# Side-chain requirements for an antibody Fv against a Microbacteriaceae heavy metal transporter

The target is a heavy metal transporter from Microbacteriaceae, possibly a single domain of the full protein.

Target sequence: MASTCACCAPSQSAAVPPVSTKSDSATTAEFGVTGMTCSHCVGAVTEEIGGIEGVSDVRVELVVGGTSTVTVVSDRPISQGVVAAAVDEAGYVLAPTS

The binder is an antibody Fv with heavy (HC) and light (LC) chains, each numbered sequentially.

Starting design: VH: QVQLVQSGAEVKKPGSSVKVSCKASGYTDTRLNIHWVRQAPGQGLEWMGWILINDGYAQYNEKFKGRVTITADKSTSTAYMELSSLRSEDTAVYYCARLKITGSYWGQGTTVTVSS VL: DIQMTQSPSSLSASVGDRVTITCKASQNIYDVLAWYQQKPGKAPKSLISSADTLESGVPSRFSGSGSGTDFTLTISSLQPEDFATYFCQQNLLITVTFGQGTKVEIK

Structure prediction before any mutation:
Amino acid sequence: MASTCACCAPSQSAAVPPVSTKSDSATTAEFGVTGMTCSHCVGAVTEEIGGIEGVSDVRVELVVGGTSTVTVVSDRPISQGVVAAAVDEAGYVLAPTS
Amino acid sequence: QVQLVQSGAEVKKPGSSVKVSCKASGYTDTRLNIHWVRQAPGQGLEWMGWILINDGYAQYNEKFKGRVTITADKSTSTAYMELSSLRSEDTAVYYCARLKITGSYWGQGTTVTVSS
Amino acid sequence: DIQMTQSPSSLSASVGDRVTITCKASQNIYDVLAWYQQKPGKAPKSLISSADTLESGVPSRFSGSGSGTDFTLTISSLQPEDFATYFCQQNLLITVTFGQGTKVEIK
Repeated sequence: MASTCACCAPSQSAAVPPVSTKSDSATTAEFGVTGMTCSHCVGAVTEEIGGIEGVSDVRVELVVGGTSTVTVVSDRPISQGVVAAAVDEAGYVLAPTS
Repeated sequence: QVQLVQSGAEVKKPGSSVKVSCKASGYTDTRLNIHWVRQAPGQGLEWMGWILINDGYAQYNEKFKGRVTITADKSTSTAYMELSSLRSEDTAVYYCARLKITGSYWGQGTTVTVSS
Repeated sequence: DIQMTQSPSSLSASVGDRVTITCKASQNIYDVLAWYQQKPGKAPKSLISSADTLESGVPSRFSGSGSGTDFTLTISSLQPEDFATYFCQQNLLITVTFGQGTKVEIK
């Protein structure tokens, strides 16, 4: 039954995440996000984090019912506080890294 | 813009349960995160947990795990908090709130009185 | 859990005084801190979000500062309507914690 994932109404076309062009100066950071249950939830988180200045790519390893791993590729360090605000705007919550 | 309207005051006997409702309106985003916070008379604010209304996904303060259940009805945009095995120490005002990092909105509060 | 410690727990002040309230977090919360004002019988009112961002409609005499673990709420010239209890709050991660509150009373 589909009531476990109600992040979005009927299928908005899945946005292909922007493929990061290469960058030797890019930094990569991982963050945990709780509450994601489907690909539409991933899209919301990807959109909000992707809007942060300096972010070139966002990758999500979804774990339904648990803590999903979000990898942020950027040209500068992105603080956990900034990511927390973006995740919060998407409607989810940042999880502890351990 | 977001409005949170809670159910009315409750008087309960020890050992019983109470269920408080919180109806959300005036929002355009389907991803609505509702927190429950209580405040005993003369005391500070105590966070109880939160729920994603549309998903039913909830997280709890460990202090209340086992006694609190937070649920939602997405068709009515309503969150519920049920506290069981009530004691006099559970006498408090119970708030629902949207606690965004960029700002917050609070319901009007629901007074729950537990007395024998 | 991230502990939030406010000081002082209460203070007495006169109209026109500069009031400073501090909040300390047990670990780095960056700028993910909010300040609330609460009057008796009312729900808390949001004053400041993200440590230093003044909420819409909040008088400019209120200001917030700090990052990391040490945060300050300042009321530059206390007004009669400012006698209330003030709370800090963090919601960086899954759990939300509040400071114990600072009651500002008329001297």

The starting site spans the target helix bearing Ala84, Asp88 and Glu89, the following loop from Tyr92 to Pro96, and a patch around Thr34 and Gly35. All structures and binding effects here are computed, not measured in a laboratory. Each step modifies the baseline, the best design up to that point.

## 1. HC Leu52Ile/Asp55Ser

The Leu52Ile/Asp55Ser form is predicted to grip the target more tightly and becomes the baseline. HC Ile52 retains leucine's contacts with target Gly35 and Tyr92. HC Ser55 rests against target Thr37, which aspartate only grazed, while HC Arg31 loses its hydrogen bond to the target Ala90 backbone. A small, neutral residue may suit position 55, although neither substitution is isolated.

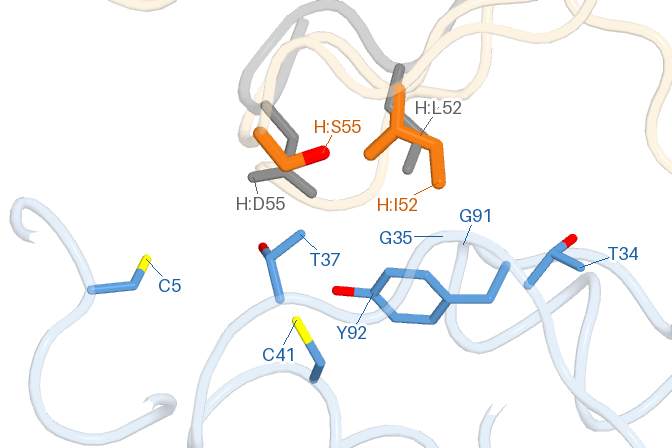
HC Leu52Ile/Asp55Ser near target Gly35, Thr37 and Tyr92, with old side chains gray, new ones orange and target residues blue. Each close-up shows one of several predicted models, with close polar atoms joined by dashes; a bond that most other predictions lack is treated as absent in the text.

## 2. HC Asn54Arg/Tyr57Trp

This variant is predicted to perform far worse than the baseline. HC Asn54 has no lasting contact, whereas Tyr57 covers target Thr34, Gly35 and Gly65. Both replacements add bulk to CDR-H2, but the variant cannot be placed reliably, so the cause is unclear.

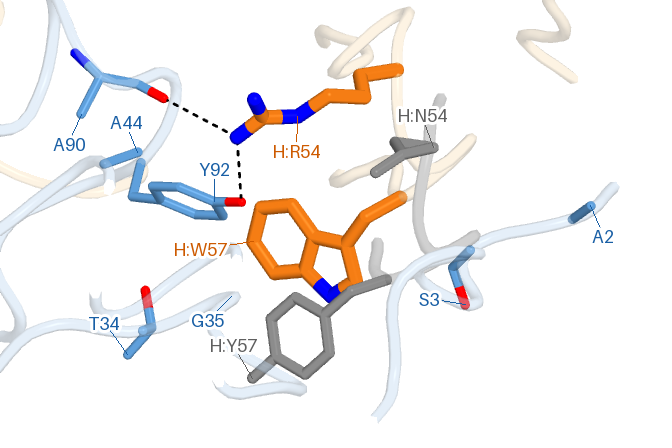
HC Asn54Arg/Tyr57Trp with target Thr34, Gly35 and Tyr92.

## 3. LC Asn91His/Leu93Val

Asn91His/Leu93Val yields a binder expected to grip far less firmly. LC Asn91 makes no steady contact, and Leu93 lies against target Leu94 and Pro96. The variant's position is too uncertain to implicate either substitution.

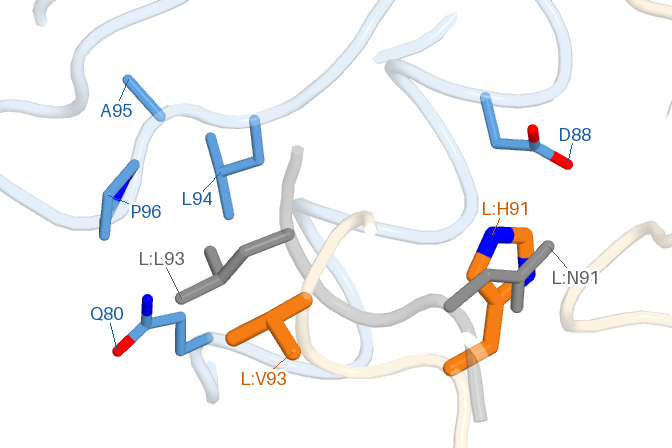
LC Asn91His/Leu93Val with target Asp88, Leu94 and Pro96.

## 4. HC Tyr57Trp and LC Leu93Val/Val96Leu

In computed binding, the advantage goes to this variant, which becomes the baseline. HC Trp57 keeps target Thr34 and Gly35 and exchanges Gly65 for Thr37. LC Val93 adds target Ala95 to its contacts, and LC Leu96 brushes target Val93, which valine did not steadily reach.

Elsewhere, HC Asn33 gains a hydrogen bond to the target Gly91 backbone, HC Trp50 meets target Tyr92, and HC Gln59 meets target Thr34. HC Ser55 loses its packing against target Thr37, and LC Ile94 leaves target Thr34 and Pro96. HC Trp57 and LC Val93 both featured in earlier setbacks, so their effects appear to depend on context.

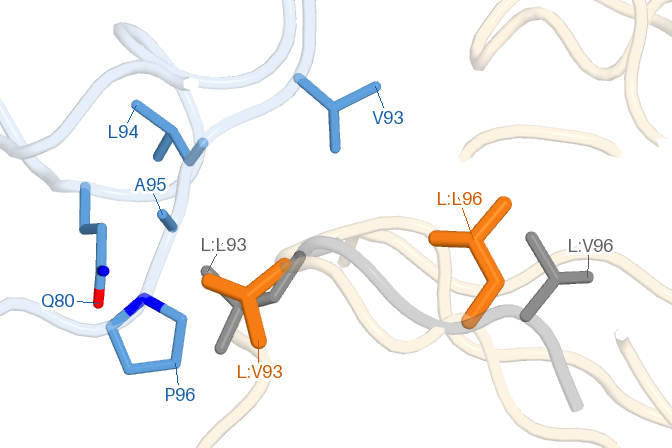
LC Leu93Val/Val96Leu beside target Val93, Leu94, Ala95 and Pro96.

## 5. HC Ile52Glu and LC Leu92Glu

This form is predicted to grip far less tightly. In the baseline, HC Ile52 contacts target Gly35 and Tyr92, and LC Leu92 contacts target Gln80. No dependable arrangement emerges for the variant. Burying carboxylates against these uncharged surfaces is plausibly costly.

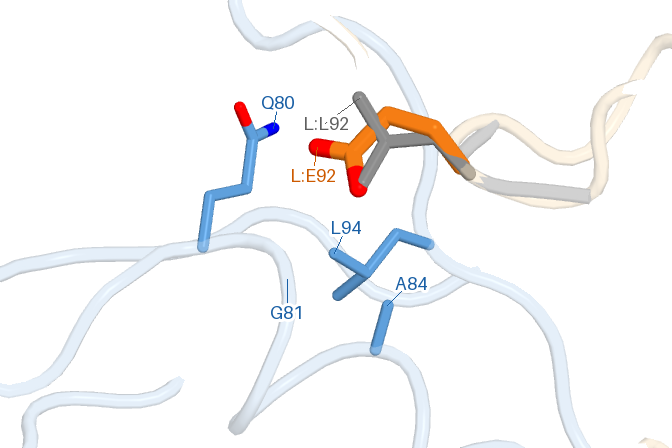
LC Leu92Glu, overlaid on the earlier pose, near target Gln80, Gly81 and Ala84.

## 6. HC Asn54Arg and LC Thr95Pro

The variant's predicted performance is about on par with the baseline, which is retained. HC Arg54 reaches target Cys7, a new contact, but HC Gln59 loses target Thr34, and these changes may offset each other. Neither threonine nor proline at LC 95 engages the target steadily.

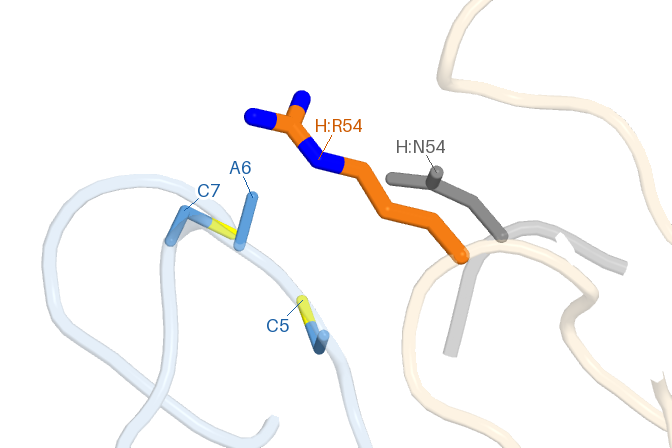
HC Asn54Arg beside target Cys5, Ala6 and Cys7.

## 7. LC Glu55Gln/Asn91His

Glu55Gln/Asn91His yields a firmer modelled grip and is carried forward. LC His91 lightly touches target Asp88 and Val93, where asparagine had no steady contact, while LC 55 has none in either form. Removing a negative charge might help against this acidic site, but the contacts explain little.

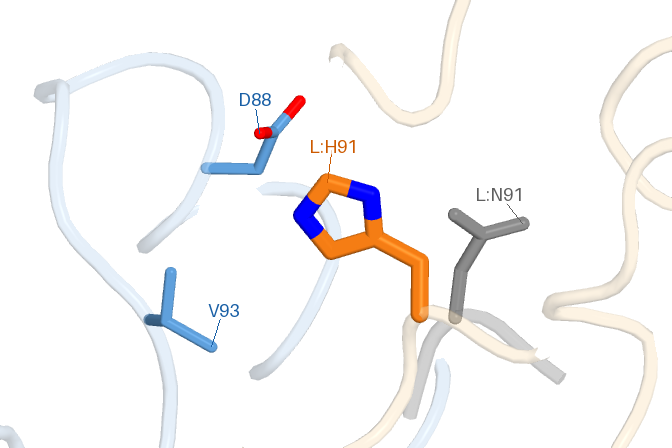
LC Asn91His near target Asp88 and Val93.

## 8. HC Ile101Val and LC Val93Pro

Predicted binding strongly favors the baseline over this variant. HC Ile101 sits against target Ala84 and Asp88 and hydrogen-bonds to Asp88 through its backbone, while LC Val93 lines target Leu94 to Pro96. The variant has no trustworthy placement. Valine may underfill the helix contact, or proline may distort CDR-L3.

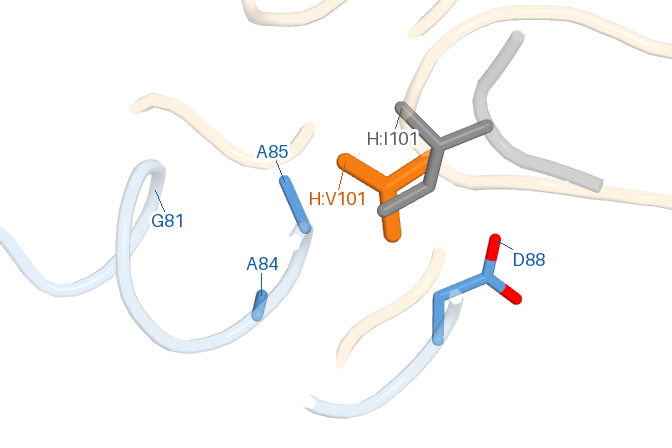
HC Ile101Val against target Ala84, Ala85 and Asp88.

## 9. HC Ile101Tyr/Thr102Asp and LC Ile94Pro

This form is expected to grip far less tightly, and its orientation is unresolved. Tyrosine may crowd the helix contact of HC Ile101, and aspartate may repel target Asp88, which HC Thr102 grazes. LC Ile94 contacts target Val93 and forms a backbone hydrogen bond with target Leu94, a pairing that proline, lacking an amide hydrogen, could disrupt.

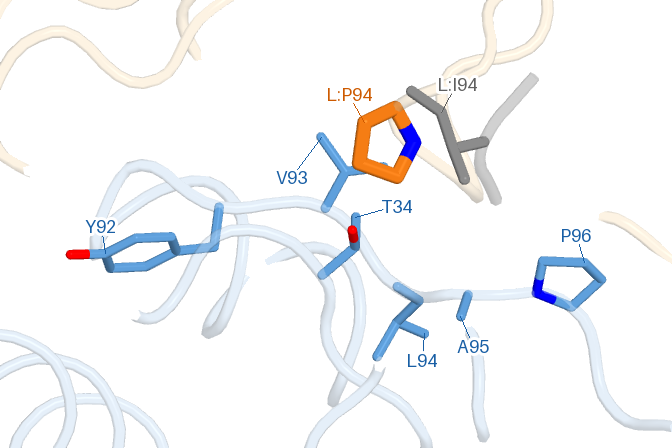
LC Ile94Pro, overlaid on the earlier pose, beside target Val93 and Leu94.

## 10. HC Ile52Pro/Trp57Phe

This variant performs far worse than the baseline in the predictions. HC Pro52 keeps target Tyr92 but loses Gly35. HC Phe57 keeps target Thr37 and gains Gly65, but gives up Thr34 and Gly35. Although HC Ser55 regains target Thr37, uncovering Gly35 probably matters, since glycine's exposed backbone allows close packing.

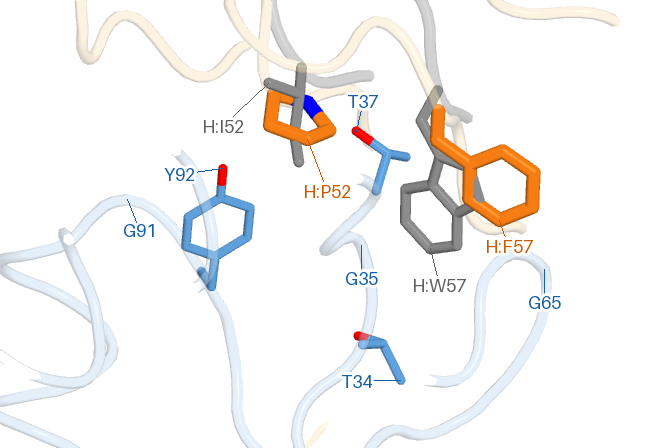
HC Ile52Pro/Trp57Phe with target Thr34, Gly35, Thr37, Gly65 and Tyr92.

## 11. HC Arg31Leu/Leu99Tyr

Arg31Leu/Leu99Tyr yields a far weaker predicted grip, with no reliable binding geometry. In the baseline, HC Arg31 forms a salt bridge with target Glu48, hydrogen-bonds to the Glu89 backbone and contacts Ala90. Leucine cannot supply those polar interactions. HC Leu99 only skims target Asp88, but tyrosine there could crowd CDR-H3.

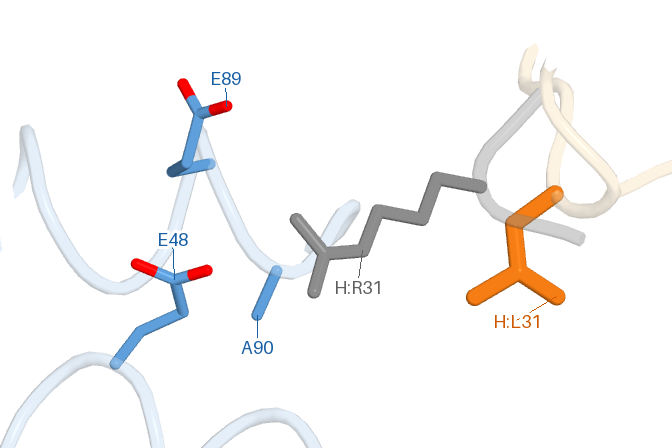
HC Arg31Leu, overlaid on the earlier pose, near target Glu48, Glu89 and Ala90.

## 12. HC Asn33Gly and LC Ile94Val

The baseline holds a large advantage in computed binding over this variant. LC Val94 preserves isoleucine's contacts, but HC Gly33 loses the hydrogen bond to the target Gly91 backbone. The binder shifts, and the salt bridge between HC Lys100 and target Glu89 disappears. This suggests, without proving, that Asn33 helps position the Fv.

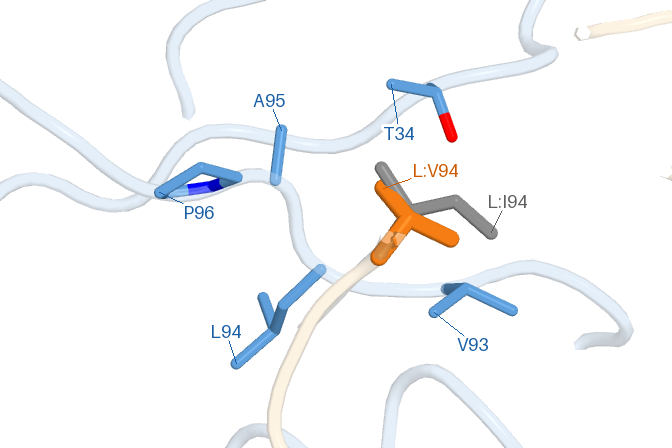
LC Ile94Val beside target Val93, Leu94 and Pro96.

## 13. HC Asn54Ala and LC Tyr30Glu

This form is predicted to grip about as tightly as the baseline and is not adopted. HC 54 has no steady contact in either form. LC Tyr30 lies across target Ser79 to Gly81, whereas glutamate hydrogen-bonds to Ser79 and the Gln80 and Gly81 backbone while still touching Gln80. Exposed amides at a helix's start suit a carboxylate, which may compensate for the lost ring. HC Arg31 also gains a salt bridge with target Glu47.

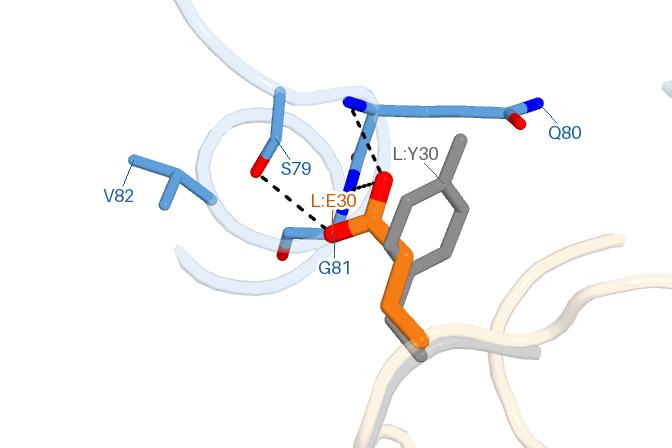
LC Tyr30Glu beside target Ser79, Gln80 and Gly81.

## 14. HC Ser55Thr and LC Leu92Phe

The variant is predicted to perform far worse than the baseline. HC Ser55 only brushes target Thr4 and Thr37, and LC Leu92 rests against target Gln80. Either larger replacement could cause crowding, but no credible complex is obtained to confirm this.

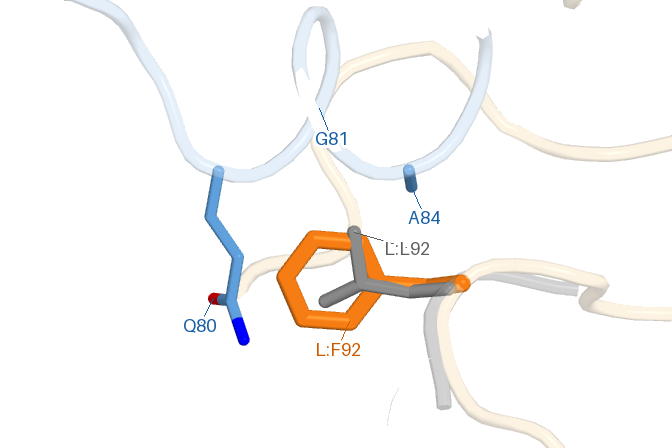
LC Leu92Phe, overlaid on the earlier pose, near target Gln80, Gly81 and Ala84.

## 15. HC Arg31Thr/Leu99Tyr

Arg31Thr/Leu99Tyr yields a binder expected to grip far less firmly, again without a secure placement. Threonine is polar but short and uncharged, so it cannot reproduce the HC Arg31 salt bridge with target Glu48. Because step 11 also contains Leu99Tyr, the tyrosine could equally explain both results.

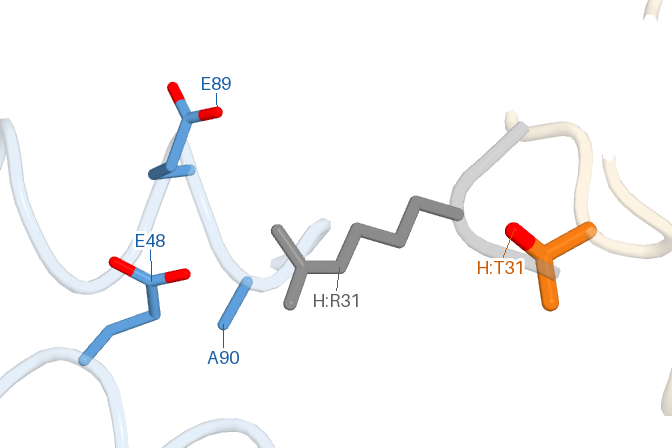
HC Arg31Thr, overlaid on the earlier pose, near target Glu48, Glu89 and Ala90.

## 16. HC Thr28Ile/Asn54Arg

Predicted binding favors this variant, which becomes the baseline. HC Arg54 extends to target Ala6 and Cys7, beyond asparagine's reach, and HC Arg31 gains a salt bridge with target Glu47. HC 28 has no steady contact before or after, but might influence CDR-H1 indirectly. Given steps 2 and 6, Arg54 alone cannot be credited.

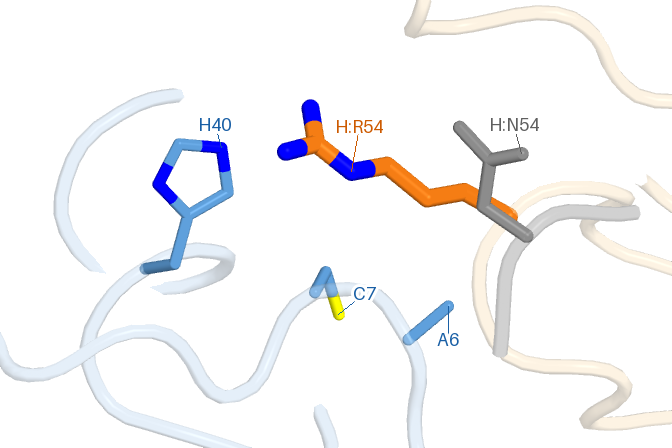
HC Asn54Arg with target Ala6, Cys7 and His40.

## 17. HC Asn33Leu/Lys100Asn

The Asn33Leu/Lys100Asn form is predicted to grip far less tightly, and its location on the target is uncertain. Leucine cannot make the HC Asn33 hydrogen bond to target Gly91, and asparagine cannot make the HC Lys100 salt bridge with target Glu89. The same interactions are lost in step 12, which supports their joint importance.

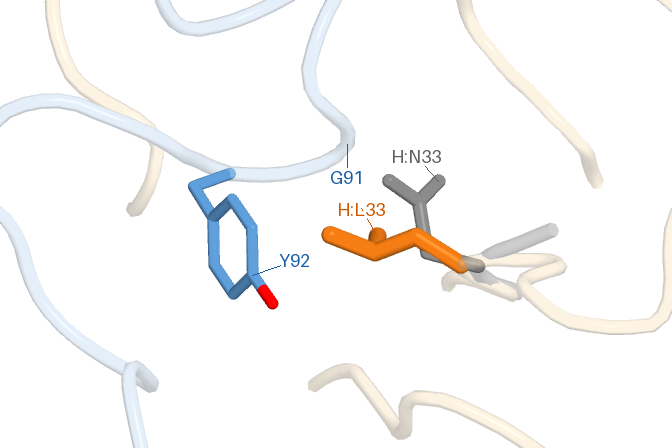
HC Asn33Leu, overlaid on the earlier pose, beside target Gly91 and Tyr92.

## 18. HC Gln59Tyr and LC Val32Leu

In the modelling, this variant performs far worse than the baseline. HC Tyr59 replaces glutamine's hydrogen bond to target Thr34 with packing, while LC Leu32 still contacts target Gly81. HC Arg31 loses its salt bridge with target Glu47, and HC Lys100 switches from target Glu89 to Asp88. The added bulk may disturb how the Fv sits.

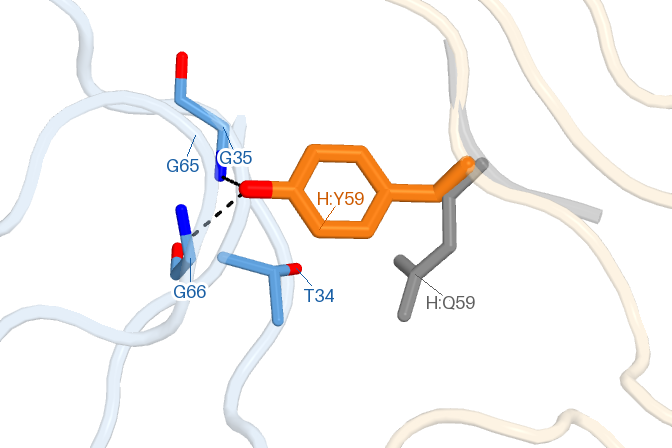
HC Gln59Tyr near target Thr34, Gly35 and Gly65.

## The final design and the target's preferences

The best design is that of step 16, combining HC Thr28Ile/Leu52Ile/Asn54Arg/Asp55Ser/Tyr57Trp with LC Glu55Gln/Asn91His/Leu93Val/Val96Leu. It is predicted to bind far better than the starting design, with a confidently modelled interface.

Final design: VH: QVQLVQSGAEVKKPGSSVKVSCKASGYIDTRLNIHWVRQAPGQGLEWMGWIIIRSGWAQYNEKFKGRVTITADKSTSTAYMELSSLRSEDTAVYYCARLKITGSYWGQGTTVTVSS VL: DIQMTQSPSSLSASVGDRVTITCKASQNIYDVLAWYQQKPGKAPKSLISSADTLQSGVPSRFSGSGSGTDFTLTISSLQPEDFATYFCQQHLVITLTFGQGTKVEIK

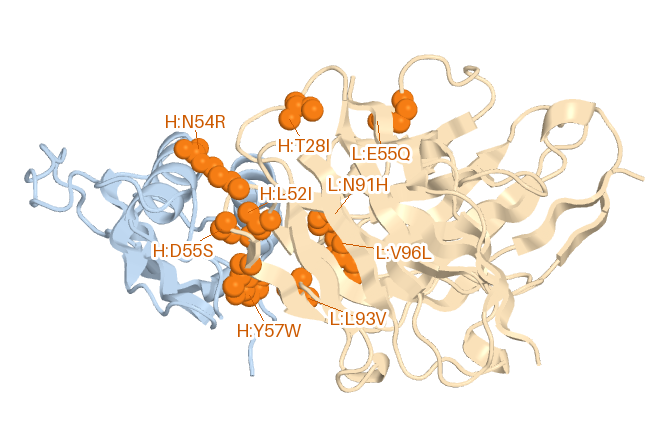
The final complex, with the target pale blue, the binder pale orange and side chains that differ from the start as orange spheres.

The predictions favor positive charge facing the target's acidic helices: HC Arg31 for Glu47 and Glu48, and HC Lys100 for Glu89. They also favor amide side chains, with HC Asn33 bonding to target Gly91 and HC Gln59 to target Thr34.

Around these polar contacts, the preference is for closely fitted hydrophobic residues. HC Trp50, Ile52 and Trp57 together cover target Tyr92, Val93 and the Gly35 patch, and HC Ile101 meets the Ala84 to Asp88 surface. LC Val32 and Leu92 face the start of that helix, while LC Val93 and Ile94 follow target Val93 to Pro96, with Ile94 supplying backbone pairing. The rim appears more permissive, accommodating tyrosine or glutamate at LC 30 and several side chains at HC 54.

Since substitutions are always tested together, the cautions are inferences. The predictions disfavor removing the polar anchors, burying carboxylates at HC 52 or LC 92, placing proline at HC 52, LC 93 or LC 94, and introducing aromatic bulk at HC 59, HC 99, HC 101 or LC 92.